Biochemist: An arginine stands out on a loop of our target, the probable thioredoxin of Archaeoglobus fulgidus. The binder facing it is an antibody Fv.

The target sequence is: MVMMKLFTSPTCPYCPKAEKVVSKVAKEEGVLAINLPVNTDEGLKEALKFGIRGVPALVINDKYLILGVPDEGELRQLIRKLKGGEEYGAS

The starting design is: VH: EVQLVQSGAEVKKPGSSVKVSCKASGYTSTLSWIHWVRQAPGQGLEWIGEIFPYIGSTKYNQKFKDRATLTVDKSTSTAYMELSSLRSEDTAVYYCARDGGFDSGAVMDVWGQGTLVTVSS VL: DIQMTQSPSSVSASVGDRVTITCKASQSIRSYLAWYQQKPGKSPKLLIYKIYGSQSGVPSRFSDSGSGTDFTLTISSLQPEDFATYFCQQVYIFGQTFGGGTKVEIK

Predicted complex (target, then binder):
């Protein structure tokens, strides 16, 4: 199972763009994505756990960290590899 | 506007400790890190460590890990840096600085005025 | 840890000159680099943080470039108030490290 955790804040100027990219890829690839605002207790705790110091930041399967707005194509490729690569045409 | 005001200059003997204070005033957020950086005379900037006041967690430059202690008193909005086992090489201006937190990244956008610590026999 | 190598250590220049300062990281820091200006007897001041752009009030003659390991700060036409020491800082991984500094002096 692939899970994307997007860390954001309400005042972050690039967070809306990151949300759009992550939401689009999650829908296309049929994978889970959640938004973790760092101004919440849960979002802050999770961000500190992963050593996140700036938003937007994306953590995939609690292992892969992407800082800033993800590149849509690169993100899609990573998600497909994590799904096992053999699931061609899935979305 | 956030200001960081540090304690005054100190003269210390080798082997002693120093504790420098850094009081924040104006709008303050517990979601920003307080950093400590020193500058020996004629030298560059050397990062000592950081503290996250919200939970009190600390990280240190490995060079200072055994001698530096960072604390915060949230009731007075004051951060402290204590450096023990002082040597003449510890003579420097010690700065506290605040970063911009999550929105601005981990860069130091507010600095204290500096505290000169002189270690001499 | 990431080592930051800054060059030159000093440069003598005249008002109106173009000044270029370089920083090299021991491993890739992508674009997570900040530049500071420090005038004598003063605290450092944040000048440019590449990920989020130049700070408010920074003159357009200051620009930065680079990514990965090699970065430059350029002052396109040096002004009298620009004589200072400049530092780079990597902010990619914990352990905030600074370059050794570049003192820009009047010729």
């Amino acid at each position: 199972m692939v899970m994307m955790k997007l860390f954001t804040s309400p005042t972050c100027p690039y967070c809306p763009k990151a949300e759009k990219v992550v939401s689009k890829v999650a829908k296309e690839e049929g994978v889970l994505a959640i938004n973790l605002p760092v101004n919440t207790d849960e979002g802050l705790k999770e961000a500190l756990k992963f050593g996140i110091r700036g938003v937007p930041a994306l953590v995939i399967n609690d292992k892969y960290l992407i800082l800033g707005v993800p590149d849509e194509g690169e993100l899609r490729q990573l998600i497909r590899k994590l799904k096992g690569g053999e699931e061609y045409g899935a979305s | 506007e956030v200001q960081l005001v540090q304690s005054g200059a100190e003269v210390k003997k080798p082997g002693s400790s120093v504790k420098v204070s850094c009081k924040a005033s104006g709008y303050t957020s517990t979601l920003s890190w307080i950093h400590w950086v020193r500058q020996a005379p004629g030298q560059g900037l050397e990062w000592i460590g950081e503290i996250f006041p919200y939970i009190g967690s600390t990280k240190y430059n490995q060079k200072f890990k055994d001698r530096a202690t960072l604390t915060v008193d949230k009731s007075t909005s004051t951060a402290y840096m204590e450096l023990s086992s002082l040597r003449s090489e510890d003579t420097a201006v010690y700065y506290c600085a605040r970063d911009g937190g999550f929105d601005s990244g981990a860069v130091m956008d507010v600095w204290g005025q500096g505290t000169l610590v002189t270690v001499s026999s | 840890d990431i080592q930051m190598t800054q060059s030159p250590s000093s440069v003598s220049a005249s008002v109106g000159d173009r000044v270029t300062i370089t920083c090299k990281a021991s491993q890739s820091i992508r674009s997570y680099l900040a530049w500071y200006q420090q005038k004598p007897g003063k605290s450092p001041k944040l000048l440019i943080y590449k990920i989020y752009g130049s700070q408010s009030g920074v003159p357009s003659r200051f620009s930065d470039s680079g990514s990965g390991t090699d970065f430059t700060l350029t002052i396109s036409s040096l002004q009298p108030e620009d004589f200072a020491t400049y530092f780079c800082q990597q902010v990619y991984i914990f352990g905030q490290t600074f370059g050794g500094g570049t003192k820009v002096e009047i010729k």

Structural biologist: That is Arg53, which forms salt bridges with HC Glu50 and HC Asp99. HC and LC mark the binder's heavy and light chains, residues without a prefix are the target's, and numbering runs sequentially along each chain. Every structure and binding change here is computed, and none is confirmed by measurement.

Biochemist: Could HC F102L, in CDR-H3, weaken the interaction with the target?

Structural biologist: Yes, it is predicted to weaken it. HC Phe102 nestles among Val38, Leu44, Ala47, Ile52, Arg53 and Val55, and shares a backbone hydrogen bond with Val55. The leucine mutant cannot be placed reliably. Presumably a smaller, branched side chain fills this largely hydrophobic pocket less well than a flat ring. The start remains the working design.

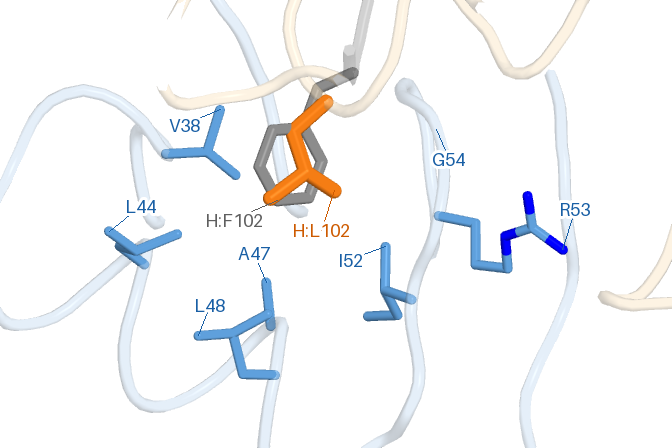
HC F102L is shown among Val38, Leu44, Ala47, Ile52 and Arg53, with the old side chain gray, the new one orange and target residues blue. Only one of the repeated predictions is pictured each time, with dashes for its possible hydrogen bonds; the text follows the consensus of the predictions, so the two can differ.

Biochemist: If we introduce LC Y32F, in CDR-L1, should we expect the binder to improve?

Structural biologist: Yes, a slight improvement is expected. Both rings rest against Leu67 on a target strand, so the hydroxyl seems dispensable, though the contacts don't explain why removing it helps. This swap enters the working design.

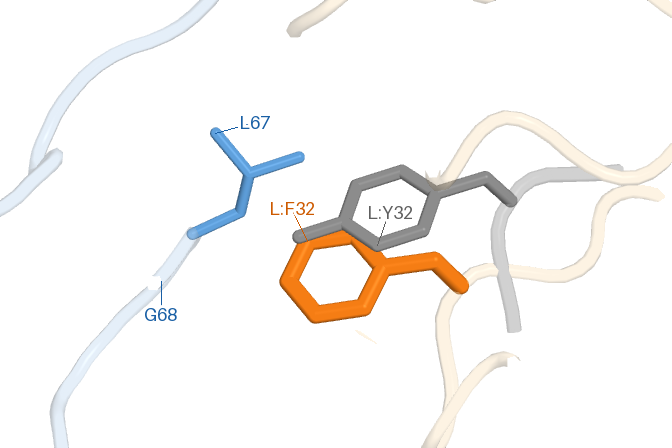
LC Y32F is shown beside Leu67 and Gly68.

Biochemist: What verdict would you give HC A106S, in CDR-H3?

Structural biologist: Neutral; predicted binding is flat. Alanine lies against Arg53, and serine hydrogen-bonds to it instead. Elsewhere the light chain gains contacts with Val69 and Tyr14, while HC Trp33 leaves Leu48 and LC Phe32 leaves Leu67. A new hydrogen bond may only repay the cost of displacing water. Alanine stays.

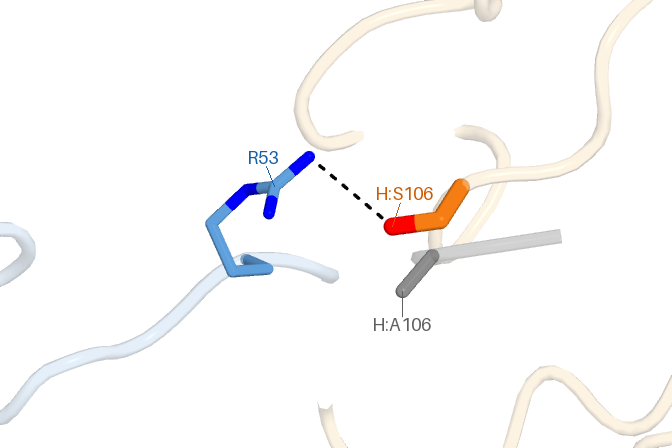
HC A106S is shown next to Arg53.

Biochemist: Tell me plainly whether LC F32D helps or harms binding.

Structural biologist: Neither, really, in the prediction. Aspartate gives up the ring's contact with Leu67 and finds no lasting partner. The heavy chain meanwhile picks up Asn39, Asp41 and Gly54, and loses packing at Ala47 and Leu48. I infer that this CDR-L1 position contributes little. The working design keeps phenylalanine.

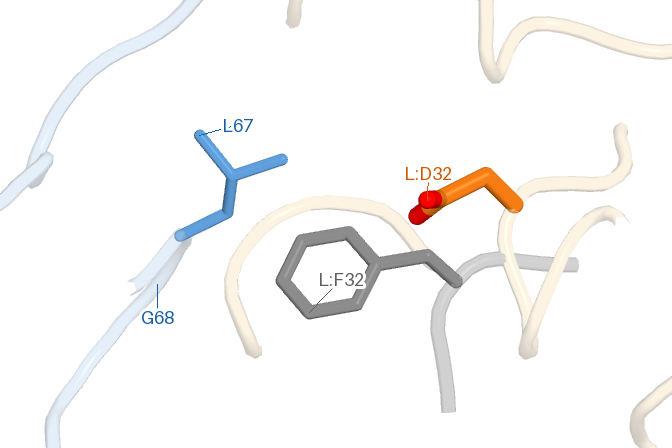
LC F32D is shown with Leu67 and Gly68.

Biochemist: What does HC W33F, in CDR-H1, do to affinity?

Structural biologist: It lowers the predicted affinity. Tryptophan spans Leu48 on the helix and Arg53 on the loop, and its broad indole suits both a hydrocarbon and a cationic neighbour. A smaller ring probably covers that surface less well, although the mutant's modelled position is too uncertain to show it. Tryptophan stays.

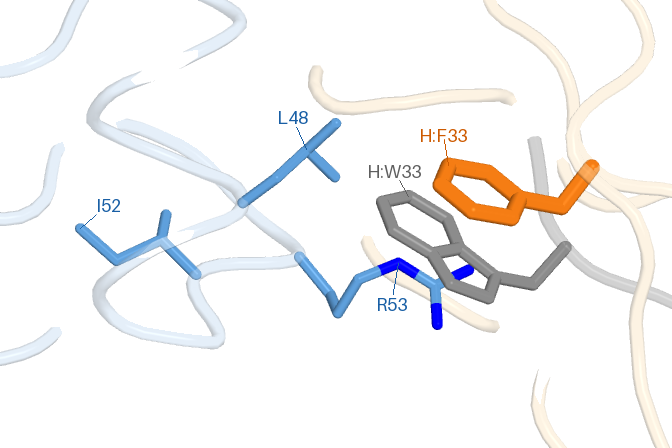
HC W33F is shown with Leu48, Ile52 and Arg53.

Biochemist: Does HC L31V, in the same loop, leave binding intact?

Structural biologist: Not quite; it is expected to impair binding slightly. Leucine reaches Leu44, whereas the shorter valine only grazes it, so reach may matter. HC Trp33 also loses Leu48, and new light-chain contacts with Val69 and Tyr14 apparently don't compensate. We keep leucine.

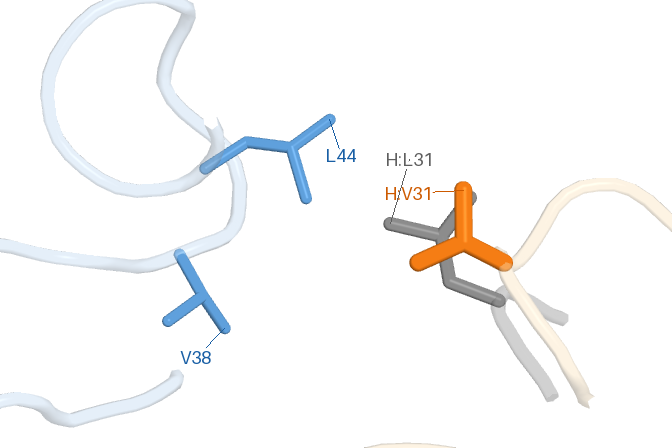
HC L31V is shown near Val38 and Leu44.

Biochemist: Could HC D103F together with LC Y92V, in CDR-H3 and CDR-L3, weaken the interaction?

Structural biologist: Yes, the predicted weakening is large. HC Asp103 hydrogen-bonds to Ser9 and Thr11, while LC Tyr92 leans on Leu67. The double mutant has no dependable modelled arrangement. Phenylalanine cannot make those hydrogen bonds, and valine has less reach than tyrosine, but either swap or both could be responsible. Neither is kept.

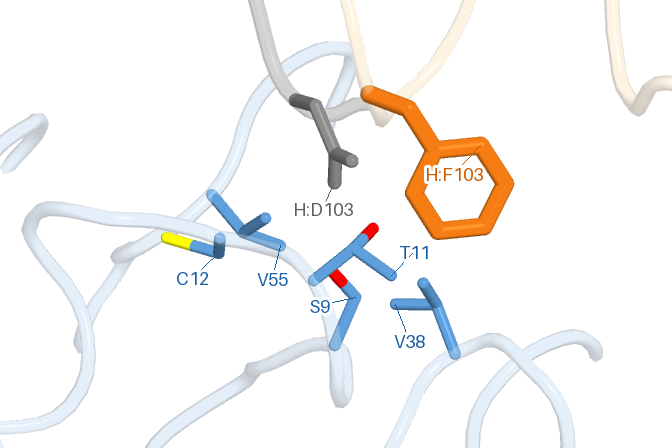
HC D103F is shown with Ser9, Thr11, Cys12, Val38 and Val55.

Biochemist: If we introduce HC I55Y, in CDR-H2, should we expect improvement?

Structural biologist: Yes, improvement is expected. Isoleucine only brushes Leu48, whereas tyrosine lies across both Leu44 and Leu48, a helical turn apart. Covering that hydrophobic face may help, though it need not be the reason for the gain. HC Tyr55 joins the working design.

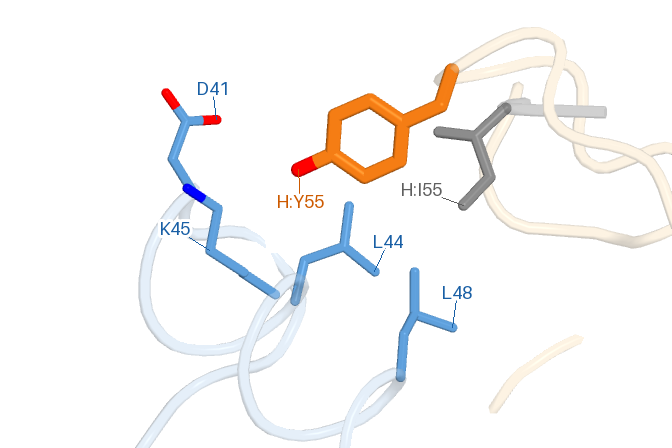
HC I55Y is shown alongside Asp41, Leu44, Lys45 and Leu48.

Biochemist: On that background, what is your verdict on HC W33F?

Structural biologist: Unfavourable; computed binding goes down again. Here phenylalanine still meets Leu48 and Arg53, but HC Leu31 loses Leu44 and HC Phe102 loses Ala47, while contacts appear at Cys12, Pro56 and Leu65. The larger indole may support neighbouring packing as well as its own, and it stays.

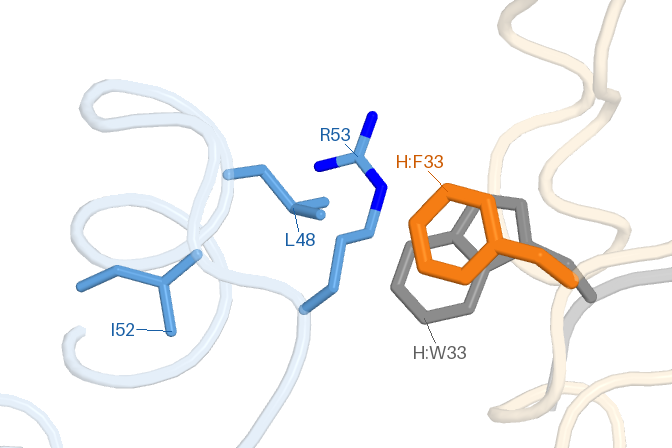
HC W33F is shown beside Leu48, Ile52 and Arg53.

Biochemist: Plainly, does HC Y55L help or harm?

Structural biologist: Neither, by the prediction. Leucine skims Leu48 and lacks tyrosine's contact with Leu44, and HC Phe52 loses Leu48 too. Gains elsewhere, including a salt bridge from HC Asp99 to Arg53, may offset that. So a ring isn't essential, and local contacts don't explain why leucine matches tyrosine when isoleucine falls short. We keep tyrosine.

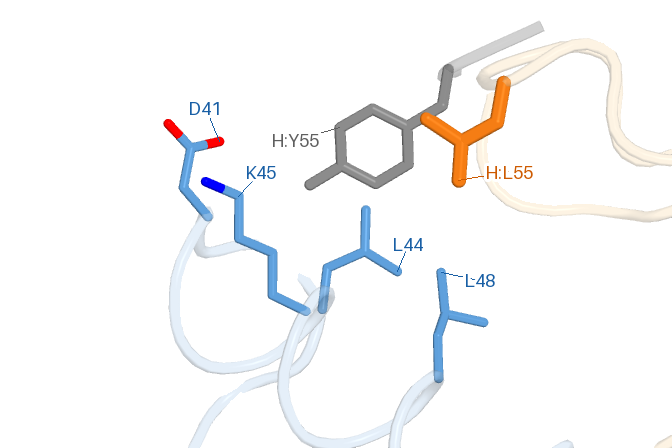
HC Y55L is shown with Asp41, Leu44, Lys45 and Leu48.

Biochemist: Tell me what LC Y52F, in CDR-L2, does to affinity.

Structural biologist: It leaves modelled affinity about the same. In the working design this tyrosine sits against Gly54. Phenylalanine touches Tyr14, Gly54, Val55, Leu67 and Gly68, and its backbone hydrogen-bonds to Tyr14. The wider contact brings no predicted benefit, so tyrosine remains.

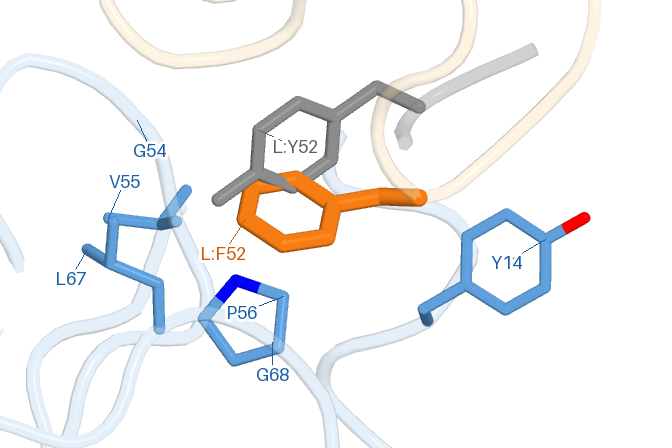
LC Y52F is shown among Tyr14, Gly54, Val55, Pro56, Leu67 and Gly68.

Biochemist: Does LC F94Y, in CDR-L3, leave binding intact?

Structural biologist: Yes, predicted binding is essentially untouched. Phenylalanine hardly reaches Arg53, while tyrosine presses against it and adds a hydrogen bond. Other contacts form at Cys12 and Ser91, but HC Phe52 loses Leu48 and LC Tyr92 loses Leu67. An arginine that is already paired may gain little from another polar partner. The swap is set aside.

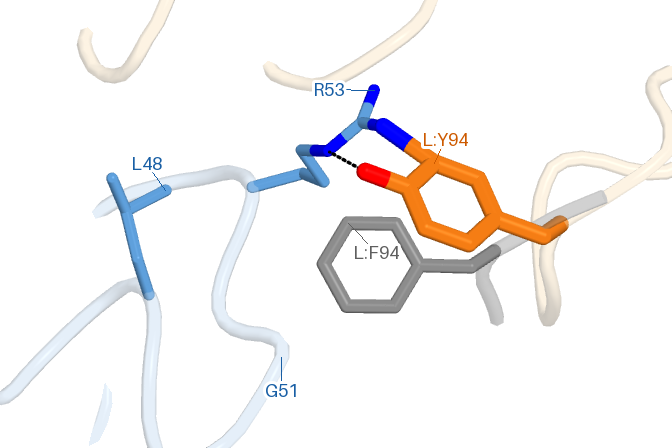
LC F94Y is shown near Leu48, Gly51 and Arg53.

Biochemist: Could HC W33F combined with LC S54V weaken the interaction?

Structural biologist: Yes, weaker binding is predicted. HC Phe33 keeps Arg53 but loses Leu48, and LC position 54, in CDR-L2, has no settled target contact as serine or valine. HC Tyr54 also leaves Leu44 and LC Phe32 leaves Leu67, despite gains at Asn39, Arg53 and Cys12. The decline resembles that of HC W33F alone, which is the likely cause. Neither swap is carried forward.

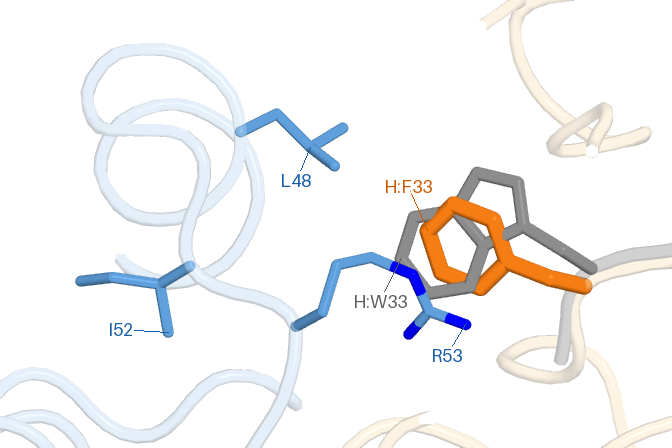
HC W33F is shown facing Leu48, Ile52 and Arg53.

Biochemist: If we introduce HC A106I and LC Q96L, should we expect the binder to improve?

Structural biologist: Yes, expect an improvement. In the working design, HC Ala106 and LC Gln96, in CDR-L3, make only glancing contact with Arg53. Isoleucine now packs against that arginine, while leucine has no consistent target contact. Arginine has a hydrocarbon stem and a flat head, so nonpolar packing may suit it, but neither swap can be credited alone. Both enter the working design.

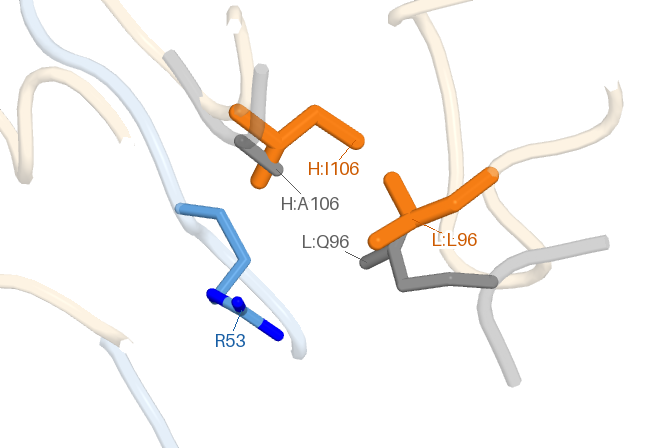
HC A106I and LC Q96L are shown with Arg53.

Biochemist: What verdict would you give HC L31W with HC F102Y?

Structural biologist: Strongly unfavourable; predicted binding falls a long way. HC Leu31 rests on Leu44 and HC Phe102 occupies the hydrophobic pocket, but the mutant cannot be positioned with confidence. Tryptophan may crowd the helix, or tyrosine may bury a hydroxyl without a partner; the effects can't be separated. Both swaps are dropped.

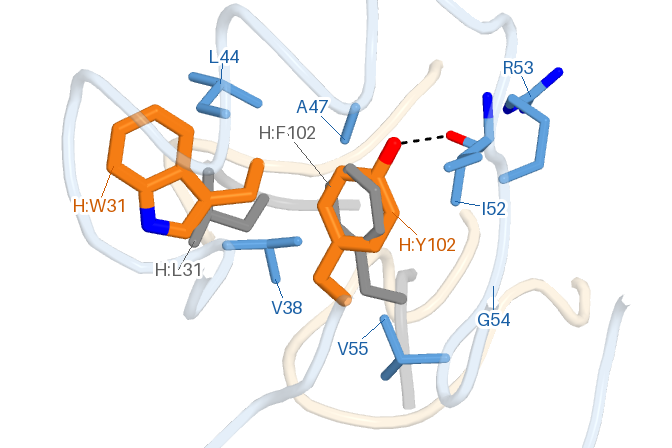
HC F102Y and HC L31W are shown with Val38, Leu44, Ala47, Ile52, Arg53 and Val55.

Biochemist: Which design comes out best overall?

Structural biologist: The one carrying LC Y32F, HC I55Y, HC A106I and LC Q96L. It is predicted to bind far better than the start, with moderate confidence in the modelled interface.

Its sequence is: VH: EVQLVQSGAEVKKPGSSVKVSCKASGYTSTLSWIHWVRQAPGQGLEWIGEIFPYYGSTKYNQKFKDRATLTVDKSTSTAYMELSSLRSEDTAVYYCARDGGFDSGIVMDVWGQGTLVTVSS VL: DIQMTQSPSSVSASVGDRVTITCKASQSIRSFLAWYQQKPGKSPKLLIYKIYGSQSGVPSRFSDSGSGTDFTLTISSLQPEDFATYFCQQVYIFGLTFGGGTKVEIK

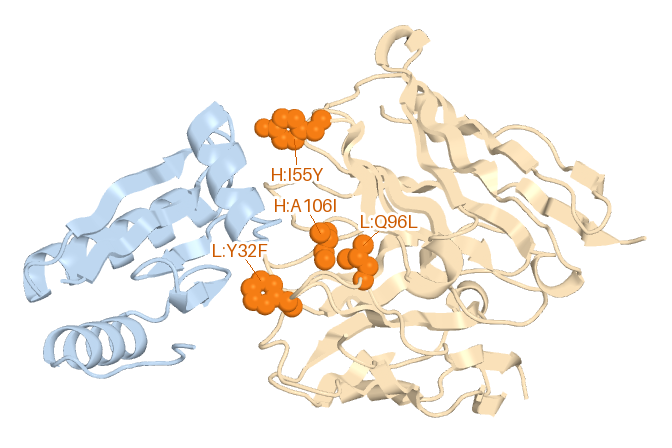
The whole final complex is shown with the target pale blue, the binder pale orange and the side chains that differ from the start as orange spheres.

Biochemist: So what does this target want from a binder?

Structural biologist: The predictions favor an interface carried mainly by the heavy chain. They keep HC Phe102 in the hydrophobic pocket, HC Trp33 across Leu48 and Arg53, and HC Asp103 as a polar partner for Ser9 and Thr11. Along the helix they favor hydrophobic cover from HC Leu31, HC Phe52 and HC Tyr54, with tyrosine or leucine at HC 55. Around Arg53 they retain the acidic HC Glu50 and HC Asp99, and prefer HC Ile106 and LC Leu96 as a pair. LC positions 32, 52 and 94 appear more tolerant, and extra hydroxyls near Arg53 bring no computed gain. The predictions argue against shrinking HC 31, 33 or 102, and most strongly against HC D103F with LC Y92V, or HC L31W with HC F102Y.